Side-chain swaps in a minibinder against a Bacillota HAD family hydrolase

Target, a HAD family hydrolase from Bacillota (possibly one domain of the protein): MKDVMVIFDLDGTLVDSIEGLAYSMNHVLETNQLETHKTEAYFDFLGEGIERLVFKALPETHRDPKTVLSFYNKMLVSYHEYFDKALEAYDGIYDMLDTFVGMDVKMAIHTNKNERMAKIIAERYLGQYNFLRLIGDDGVRKKKPDHQEVMALLDDYGIMKNRCFFVGDTEIDVQTAQAAGVPMIAVTWGFRKPEILKALNPTYLVNKPEEIVNIVKNVTS

Starting minibinder, 67 residues: MSEEEKEKRKKFLAAVKKAVKDGDEEKILELLKENAGIFPPIVNFLTFMLKDQGGKEAVLETVEALE

Backbone model:
């Protein structure tokens, strides 16, 4: 299926990175005598960048710009140290990717994560797969929900919009796919609750990676 | 950080500070865009302050803290 492309988010879609993020921020909070959060709380803090995660994790008494900046810098150091804590691919991801390789489906990654960090994670956990492009935050390109990078992928590889699937776990991914005019496959195993994703009317809502394979196999020629 | 990078950062922050004081949000956005590849963490944080957390006043406070 050389005329089909699947674009994946990284965190919360291909790899479970919640523990590294939560531990990193809790380490900063604890070492500064501030109250930590249960890992589950970080699901609500994620998706819009590390800046918002830091802001949301801080108590209201510590949300002035100078204090948030200080903790932001501490978090950047902490996350660089602990990003890989309990990091692994979600169940069924390797089987799905193996199947897509066998189907000759084109694959790419589009993440709002720092691009250098995203490349390290992808090489370490997904290095056996040929992703045609990894698009992360390089400080120059617009981040999701901007759709410019999706359009560039389609143009570069000659992929029609209705033969490109965007796979992600947050409202940012749904918004990106809708802006690009491509089918959205929202996954329920990541950072957002299924009811939040369902309310955004994604083209598909799936609970297991094998359902993504079935959707892609059934795309009309 | 090299002395050249320190001087570029100083000029960038001063330009942002001036644009805030002039009330020129369009100039702030232009400066952020032009410098995103040079100072990504700083630009990302200033963009967050501008868009989500207090606007131009938060940008000014942040720039002053970075100086």
């Amino acid at each position: 299926m050389k005329d089909v492309m699947v674009i994946f988010d990284l965190d919360g879609t291909l790899v479970d990175s919640i523990e590294g993020l939560a531990y990193s921020m809790n380490h900063v909070l604890e070492t500064n005598q501030l109250e930590t959060h249960k890992t589950e709380a970080y699901f609500d803090f994620l998706g819009e960048g590390i800046e918002r995660l830091v802001f949301k994790a801080l108590p209201e008494t510590h949300r002035d710009p100078k204090t948030v900046l200080s903790f932001y810098n501490k978090m950047l150091v902490s996350y660089h140290e602990y990003f890989d804590k309990a990091l692994e691919a979600y169940d069924g991801i390797y089987d799905m990717l193996d199947t897509f390789v066998g189907m000759d489906v084109k694959m790419a990654i589009h993440t709002n994560k720092n691009e250098r960090m995203a490349k390290i994670i992808a090489e370490r956990y997904l290095g056996q797969y040929n992703f045609l492009r990894l698009i992360g935050d390089d400080g120059v390109r617009k981040k999701k929900p901007d759709h410019q990078e999706v359009m560039a992928l389609l143009d570069d590889y000659g992929i029609m919009k209705n033969r490109c699937f965007f796979v992600g776990d947050t409202e940012i991914d749904v918004q990106t796919a809708q802006a690009a005019g491509v089918p959205m496959i929202a996954v329920t195993w990541g950072f957002r609750k299924p009811e939040i994703l369902k309310a955004l009317n994604p083209t598909y809502l799936v609970n297991k990676p094998e359902e993504i394979v079935n959707i892609v196999k059934n795309v009309t020629s | 950080m090299s002395e050249e990078e320190k001087e570029k950062r100083k000029k960038f922050l001063a330009a942002v500070k001036k644009a805030v004081k002039d009330g020129d949000e369009e100039k702030i956005l232009e400066l952020l865009k032009e410098n995103a590849g040079i100072f990504p963490p700083i630009v990302n944080f200033l963009t967050f302050m501008l868009k989500d957390q207090g606007g131009k006043e938060a940008v000014l406070e942040t720039v002053e803290a970075l100086e």

The site combined a helical surface with a neighbouring loop. On the target's helices, Phe55, Pro65, Val68, Leu69 and Tyr72 formed a nonpolar patch bordered by Glu51, Arg52 and Lys66, while the loop presented Asp137, Asp138, Gly139 and Val140. The binder laid its third helix across the patch through Pro41, Phe45, Phe48, Met49 and Gln53, and its Asp52 formed a salt bridge with target Arg52. Its fourth helix covered target Pro65, Lys66 and Leu69, and its Ala36, Gly37 and Asn44 met the loop.

All structures and binding outcomes here were predicted by a computer model, and none was measured. Each variant was made from the best design so far, the incumbent, and compared with it. Every swap names a binder residue.

Variant 1. Thr62Val was predicted to improve binding and became the incumbent. In the fourth helix, threonine had touched target Leu69; valine reached both Leu69 and Pro65, and binder Phe45 gained a contact with target Glu51. Exchanging a hydroxyl for a methyl preserved the branched shape and probably suited these nonpolar neighbours better.

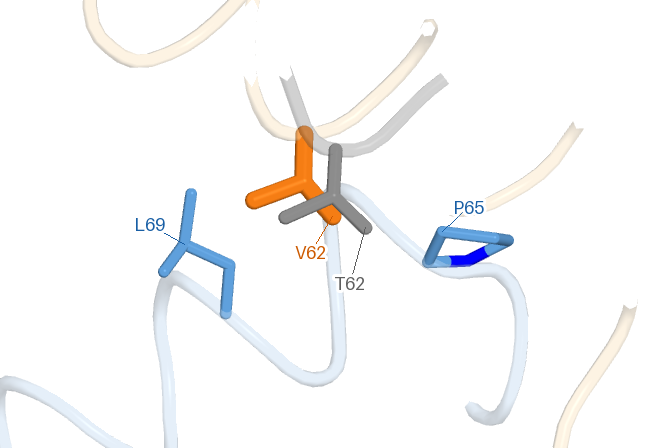
Thr62Val beside target Pro65 and Leu69, with the old side chain in gray, the new one in orange and target residues in blue. Each close-up shows one of several predicted models, with close polar atoms joined by dashes; only those that persist from model to model count as bonds in the text.

Variant 2. Phe45Leu came out about level in the prediction and was not kept. Leucine held the ring's contacts with target Glu51, Leu69 and Tyr72 but gave up Val68, which binder Met49 picked up. Binder Asp52 also stopped packing against target Arg52. A smaller hydrophobic side chain apparently sufficed in the middle of the patch.

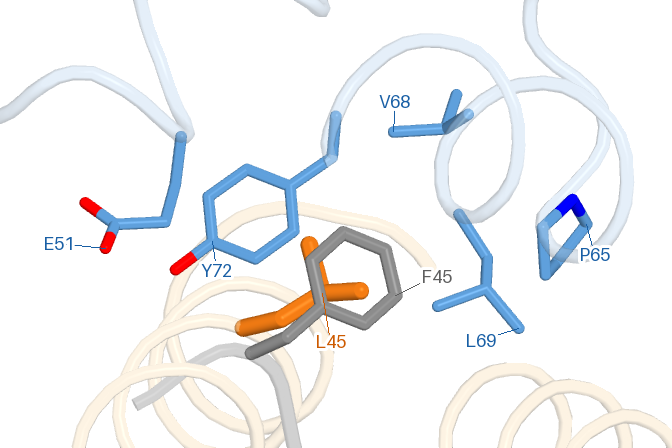
Phe45Leu among target Glu51, Pro65, Val68, Leu69 and Tyr72.

Variant 3. Asn44Ile, Phe45Leu and Phe48Trp together came out far behind in the prediction. In the incumbent, Asn44 had only grazed the target, while the two phenylalanines covered much of the helical patch. The model could not place the variant reliably, so there were no new contacts to explain the loss or assign it to one swap.

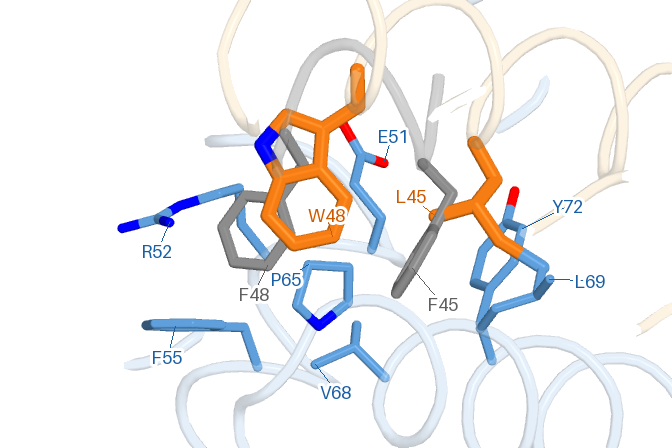
Phe45Leu and Phe48Trp with target Glu51, Arg52, Phe55, Val68, Leu69 and Tyr72.

Variant 4. Ala36Gly, Pro41Val and Glu61Ala were predicted to impair binding. Without its methyl, residue 36 merely brushed target Gly139. Val41 touched target Tyr72 and Leu76 but lacked the backbone hydrogen bond that Pro41 had made to Tyr72, and Ala61 still met target Pro65. Either the looser loop contact or the missing bond could have contributed.

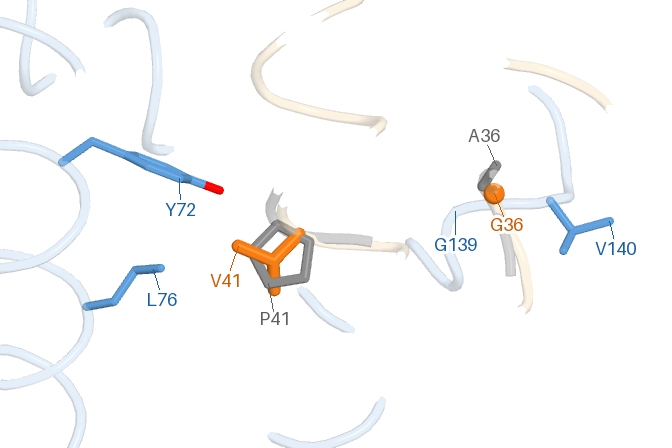
Pro41Val and Ala36Gly with target Tyr72, Leu76, Gly139 and Val140.

Variant 5. Phe48Trp alone made the design less likely to bind, by the model. Tryptophan retained the contacts with target Glu51, Arg52 and Phe55 and added Val68. However, binder Asp52 lost its packing and salt bridge with target Arg52, and binder Phe45 lost target Glu51. In this setting, the larger ring seemed to cost its neighbours more than it added.

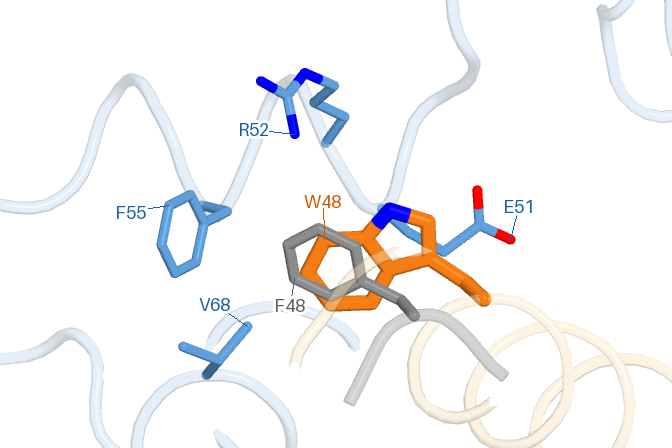
Phe48Trp against target Glu51, Arg52, Phe55 and Val68.

Variant 6. Pro41Phe, Phe45Ile and Gln53Asp were predicted to destabilize the complex severely. The original residues had spanned the patch from target Tyr72 to Phe55, and no dependable arrangement emerged for their replacements. Added bulk at 41, a beta-branched residue within the helix and a charge beside target Phe55 were all possible liabilities.

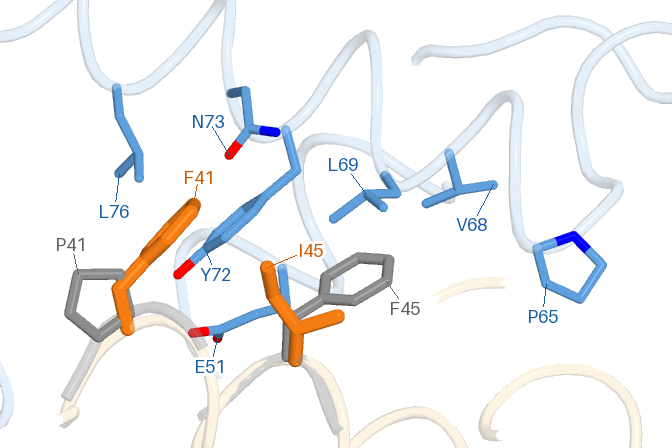
Phe45Ile and Pro41Phe, laid onto the earlier design's pose, near target Val68, Leu69, Tyr72, Asn73 and Leu76.

Variant 7. Glu61Lys fell behind the incumbent in the prediction. Both glutamate and lysine rested against target Pro65 from the fourth helix, so the contacts did not explain the result. The reversed charge may have been less welcome near target Lys66.

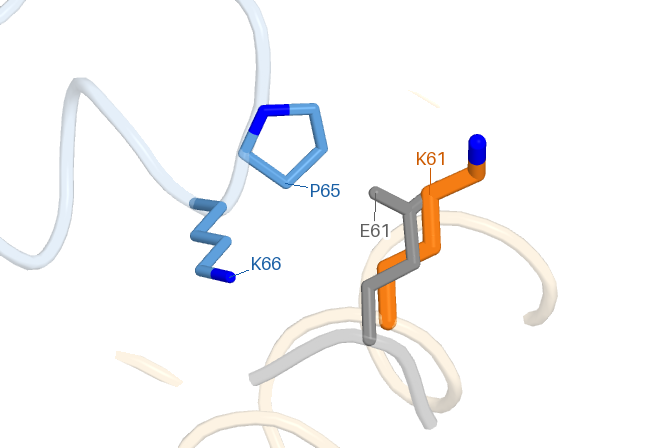
Glu61Lys beside target Pro65 and Lys66.

Variant 8. With Asn44Ile, Phe48Trp and Met49Phe, the model rated binding much less likely. Phe48 had lain against target Glu51, Arg52 and Phe55, and Met49 against Pro65, but the variant's position on the target was uncertain. Enlarging two adjacent side chains may have crowded the binding face of the third helix.

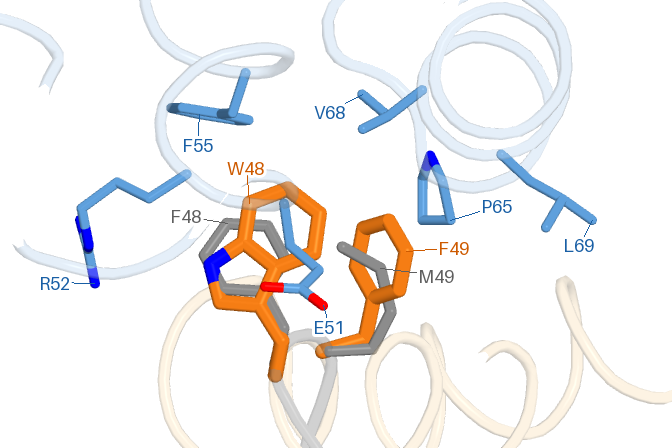
Phe48Trp and Met49Phe, superimposed on the earlier design's pose, with target Glu51, Arg52, Phe55, Pro65 and Val68.

Variant 9. Phe48Trp and Met49Phe, with Asn44 left alone, also finished far behind in the prediction. Again no reliable complex emerged, so the loss did not require Asn44Ile. Because Phe48Trp alone had cost less, the comparison pointed to the extra ring at 49, where a flexible methionine had met target Pro65.

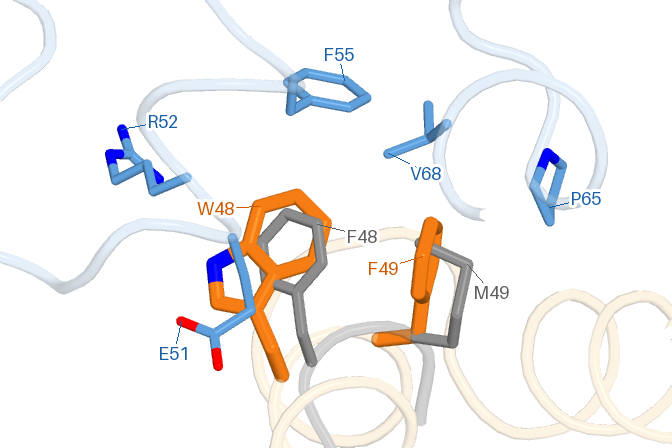
Phe48Trp and Met49Phe near target Glu51, Arg52, Phe55, Pro65 and Val68.

Variant 10. Gln53Ser with Val62Ile was predicted to impair binding greatly. Serine scarcely reached target Phe55, against which glutamine had packed, whereas isoleucine kept valine's contacts with target Pro65 and Leu69. Binder Ala36 gained target Val140, and binder Phe45 lost target Glu51. Uncovering Phe55 was a plausible cause, although the extra bulk at 62 could not be excluded.

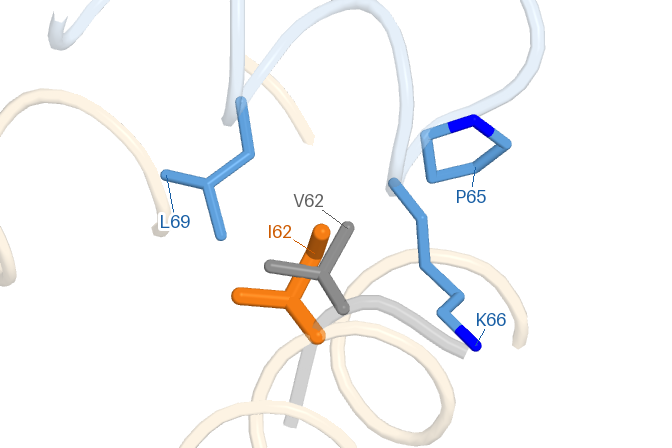
Val62Ile with target Pro65, Lys66 and Leu69.

Variant 11. Ala36His and Gly37Arg, both in the second helix, were predicted to destabilize the complex. Histidine kept alanine's contact with target Gly139, hydrogen-bonded to its backbone and reached Val140. Arginine found no lasting partner where glycine had skimmed the loop, and binder Phe45 lost target Glu51. Such a close approach to the loop may have favored glycine at 37, but neither swap was tested alone.

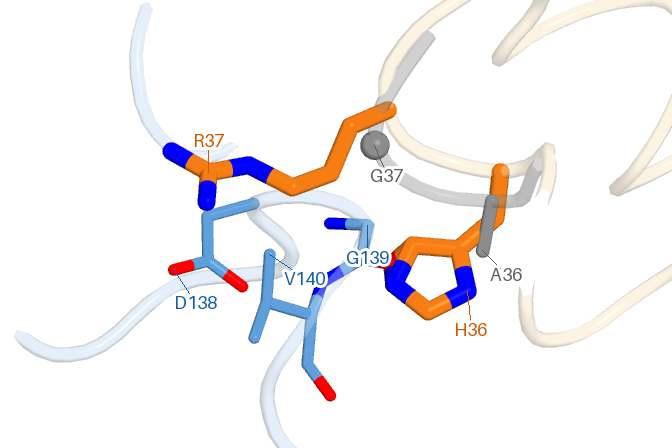
Ala36His and Gly37Arg beside target Asp138, Gly139 and Val140.

Variant 12. Pro41Lys, Asn44Gly and Phe45Tyr left the design far less likely to bind, by the model. All three original residues had lain near target Tyr72, and the variant could not be positioned with confidence. Glycine may have loosened the helix, or the new charge and hydroxyl may have suited the nonpolar surface poorly.

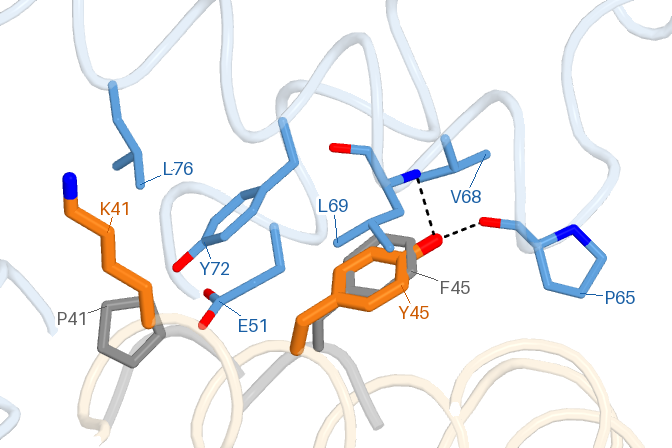
Phe45Tyr and Pro41Lys with target Glu51, Val68, Leu69, Tyr72 and Leu76.

Variant 13. The prediction put Phe48Pro, Met49Leu and Gln53Leu far behind the incumbent. The replaced residues had covered target Glu51, Arg52, Phe55 and Pro65, and no trustworthy new contacts could be read. Proline was the likeliest cause on chemical grounds, since it removed a broad aromatic surface and a backbone hydrogen-bond donor from the middle of a helix.

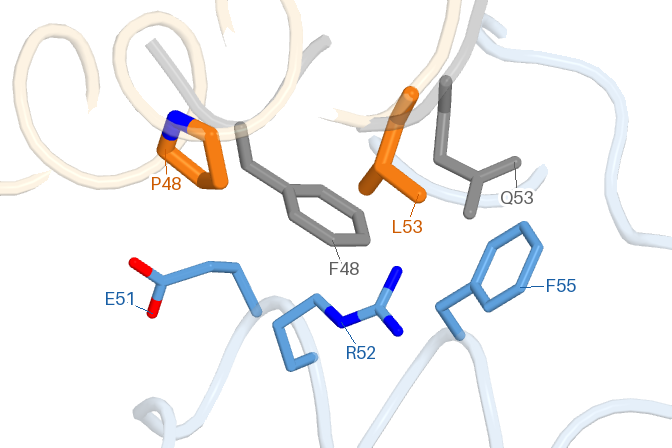
Phe48Pro and Gln53Leu near target Glu51, Arg52 and Phe55.

Variant 14. Glu3Pro, Pro41Asp and Phe48Trp came out ahead in the prediction, and all three were carried forward. Residue 3, in the first helix, had no persistent target contact before or after. Asp41 kept the backbone hydrogen bond to target Tyr72, packed against Leu76 instead of Tyr72 and formed a salt bridge with Arg116. Binder Lys33, Pro40 and Val43 gained contacts with target Val140, Arg116 and Gly139, respectively. Trp48 again added target Val68, with the same losses at binder Phe45 and Asp52 as in variant 5. Since tryptophan alone had been a setback, the gain plausibly came from Asp41 and the wider interface around it, though no variant isolated that swap.

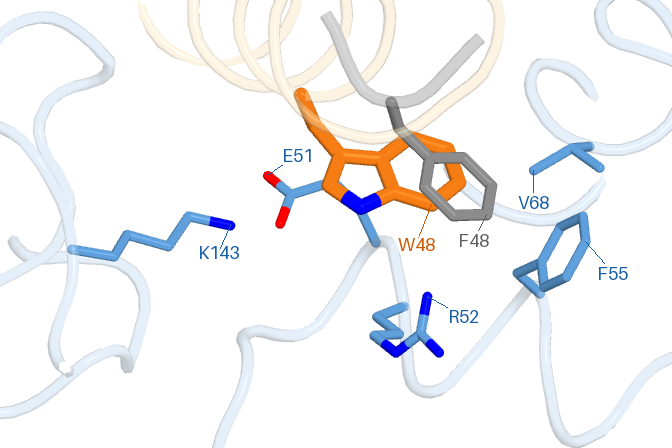
Phe48Trp with target Glu51, Arg52, Phe55, Val68 and Lys143.

Variant 15. Asn44Ile with Thr47Arg was predicted to stabilize the complex and gave the new incumbent. Asn44 had by now been hydrogen-bonding to the backbone of target Asp137 and Gly139, and Thr47 to that of Gly139. Isoleucine instead packed against Asp137. Arginine stayed against Gly139, formed a salt bridge with Asp137 and bonded to the backbone of target Arg141, despite the nearby positive charge of target Lys143. Binder Asp41 traded its salt bridge for a hydrogen bond to target Asn114, the backbone of binder Gly37 bonded to target Arg116, and binder Ala36 met Gly139. A long cationic side chain probably suited the acidic part of the loop, but the two swaps shared the credit.

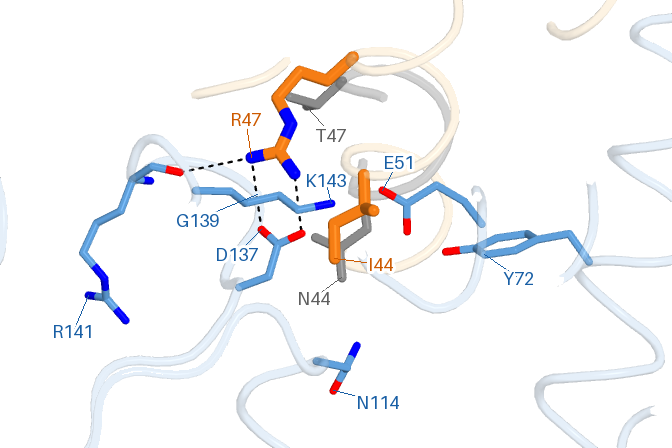
Asn44Ile and Thr47Arg among target Tyr72, Asn114, Asp137, Gly139, Arg141 and Lys143.

Variant 16. Met49Phe on its own was predicted to impair binding sharply. The ring touched target Pro65 as methionine had, but binder Val62 lost target Leu69, and binder Glu61 no longer lay near the like charge of target Asp64. Both changes involved the fourth helix, suggesting that the rigid ring disturbed how that helix sat on the target.

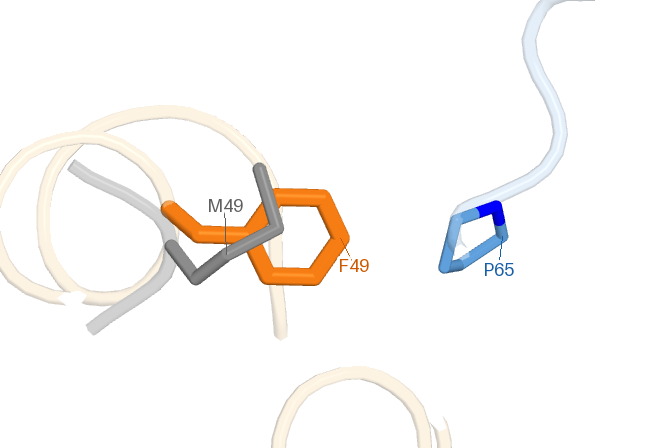
Met49Phe beside target Pro65.

Variant 17. Met49Phe with Asp52Lys came out far behind in the prediction. Phe49 still met target Pro65, while Lys52 lay against target Phe55 and gave up the salt bridge to Arg52 that Asp52 made in this incumbent. Target Arg116 regained its bridge with binder Asp41 but lost its bond to binder Gly37, and binder Glu61 again left target Asp64. Met49Phe alone had caused a large loss, so the cost of the charge reversal remained unclear.

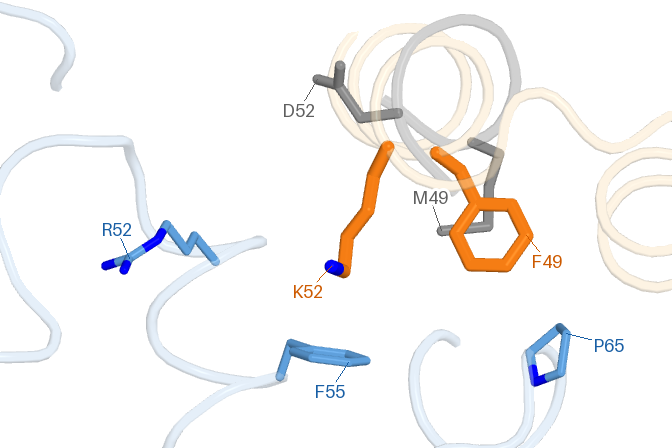
Met49Phe and Asp52Lys with target Arg52, Phe55 and Pro65.

The best design overall was variant 15, which carried Glu3Pro, Pro41Asp, Asn44Ile, Thr47Arg, Phe48Trp and Thr62Val. It came out far ahead of the starting design in the prediction, and its interface was modelled with confidence.

Final sequence: MSPEEKEKRKKFLAAVKKAVKDGDEEKILELLKENAGIFPDIVIFLRWMLKDQGGKEAVLEVVEALE

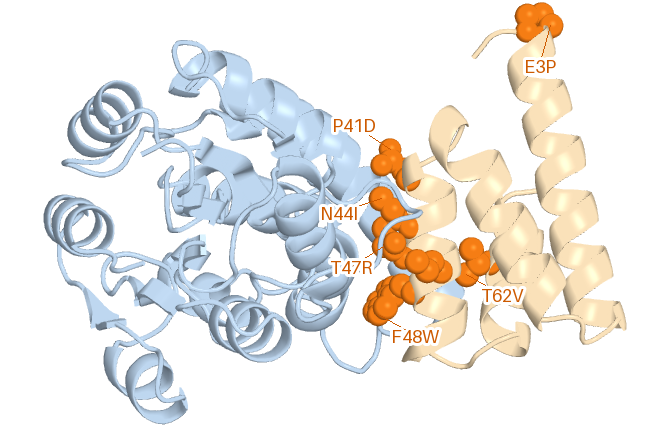
The whole final complex, with the target in pale blue, the binder in pale orange and side chains that differ from the start as orange spheres.

On the target's helical patch, the predictions favored closely fitted nonpolar side chains. Binder position 45 accepted phenylalanine or leucine over target Leu69 and Tyr72, position 49 did best with flexible methionine against target Pro65, and position 62 preferred valine to threonine. An aromatic ring at 48 covered target Glu51, Arg52 and Phe55, although tryptophan advanced only in company with other swaps. At the rim, the best design retained Gln53 against target Phe55 and Asp52 paired with target Arg52.

Around the loop and its neighbours, the predictions favored polar partners supported by packing: binder Asp41 near target Asn114 and Arg116, and binder Arg47 with Ile44 at target Asp137. These arrived in combinations, so their individual worth remained an inference. The binder's small Ala36 and Gly37 were retained beside them.

The clearest swaps to avoid, by the model, were phenylalanine at 49 and, less severely, lysine at 61. Combinations that shortened Gln53, put arginine at 37, or placed glycine or proline in the middle of the third helix also fared poorly. An added contact at the swapped residue did not ensure better predicted binding, which appeared to depend on how the binder sat across both the patch and the loop.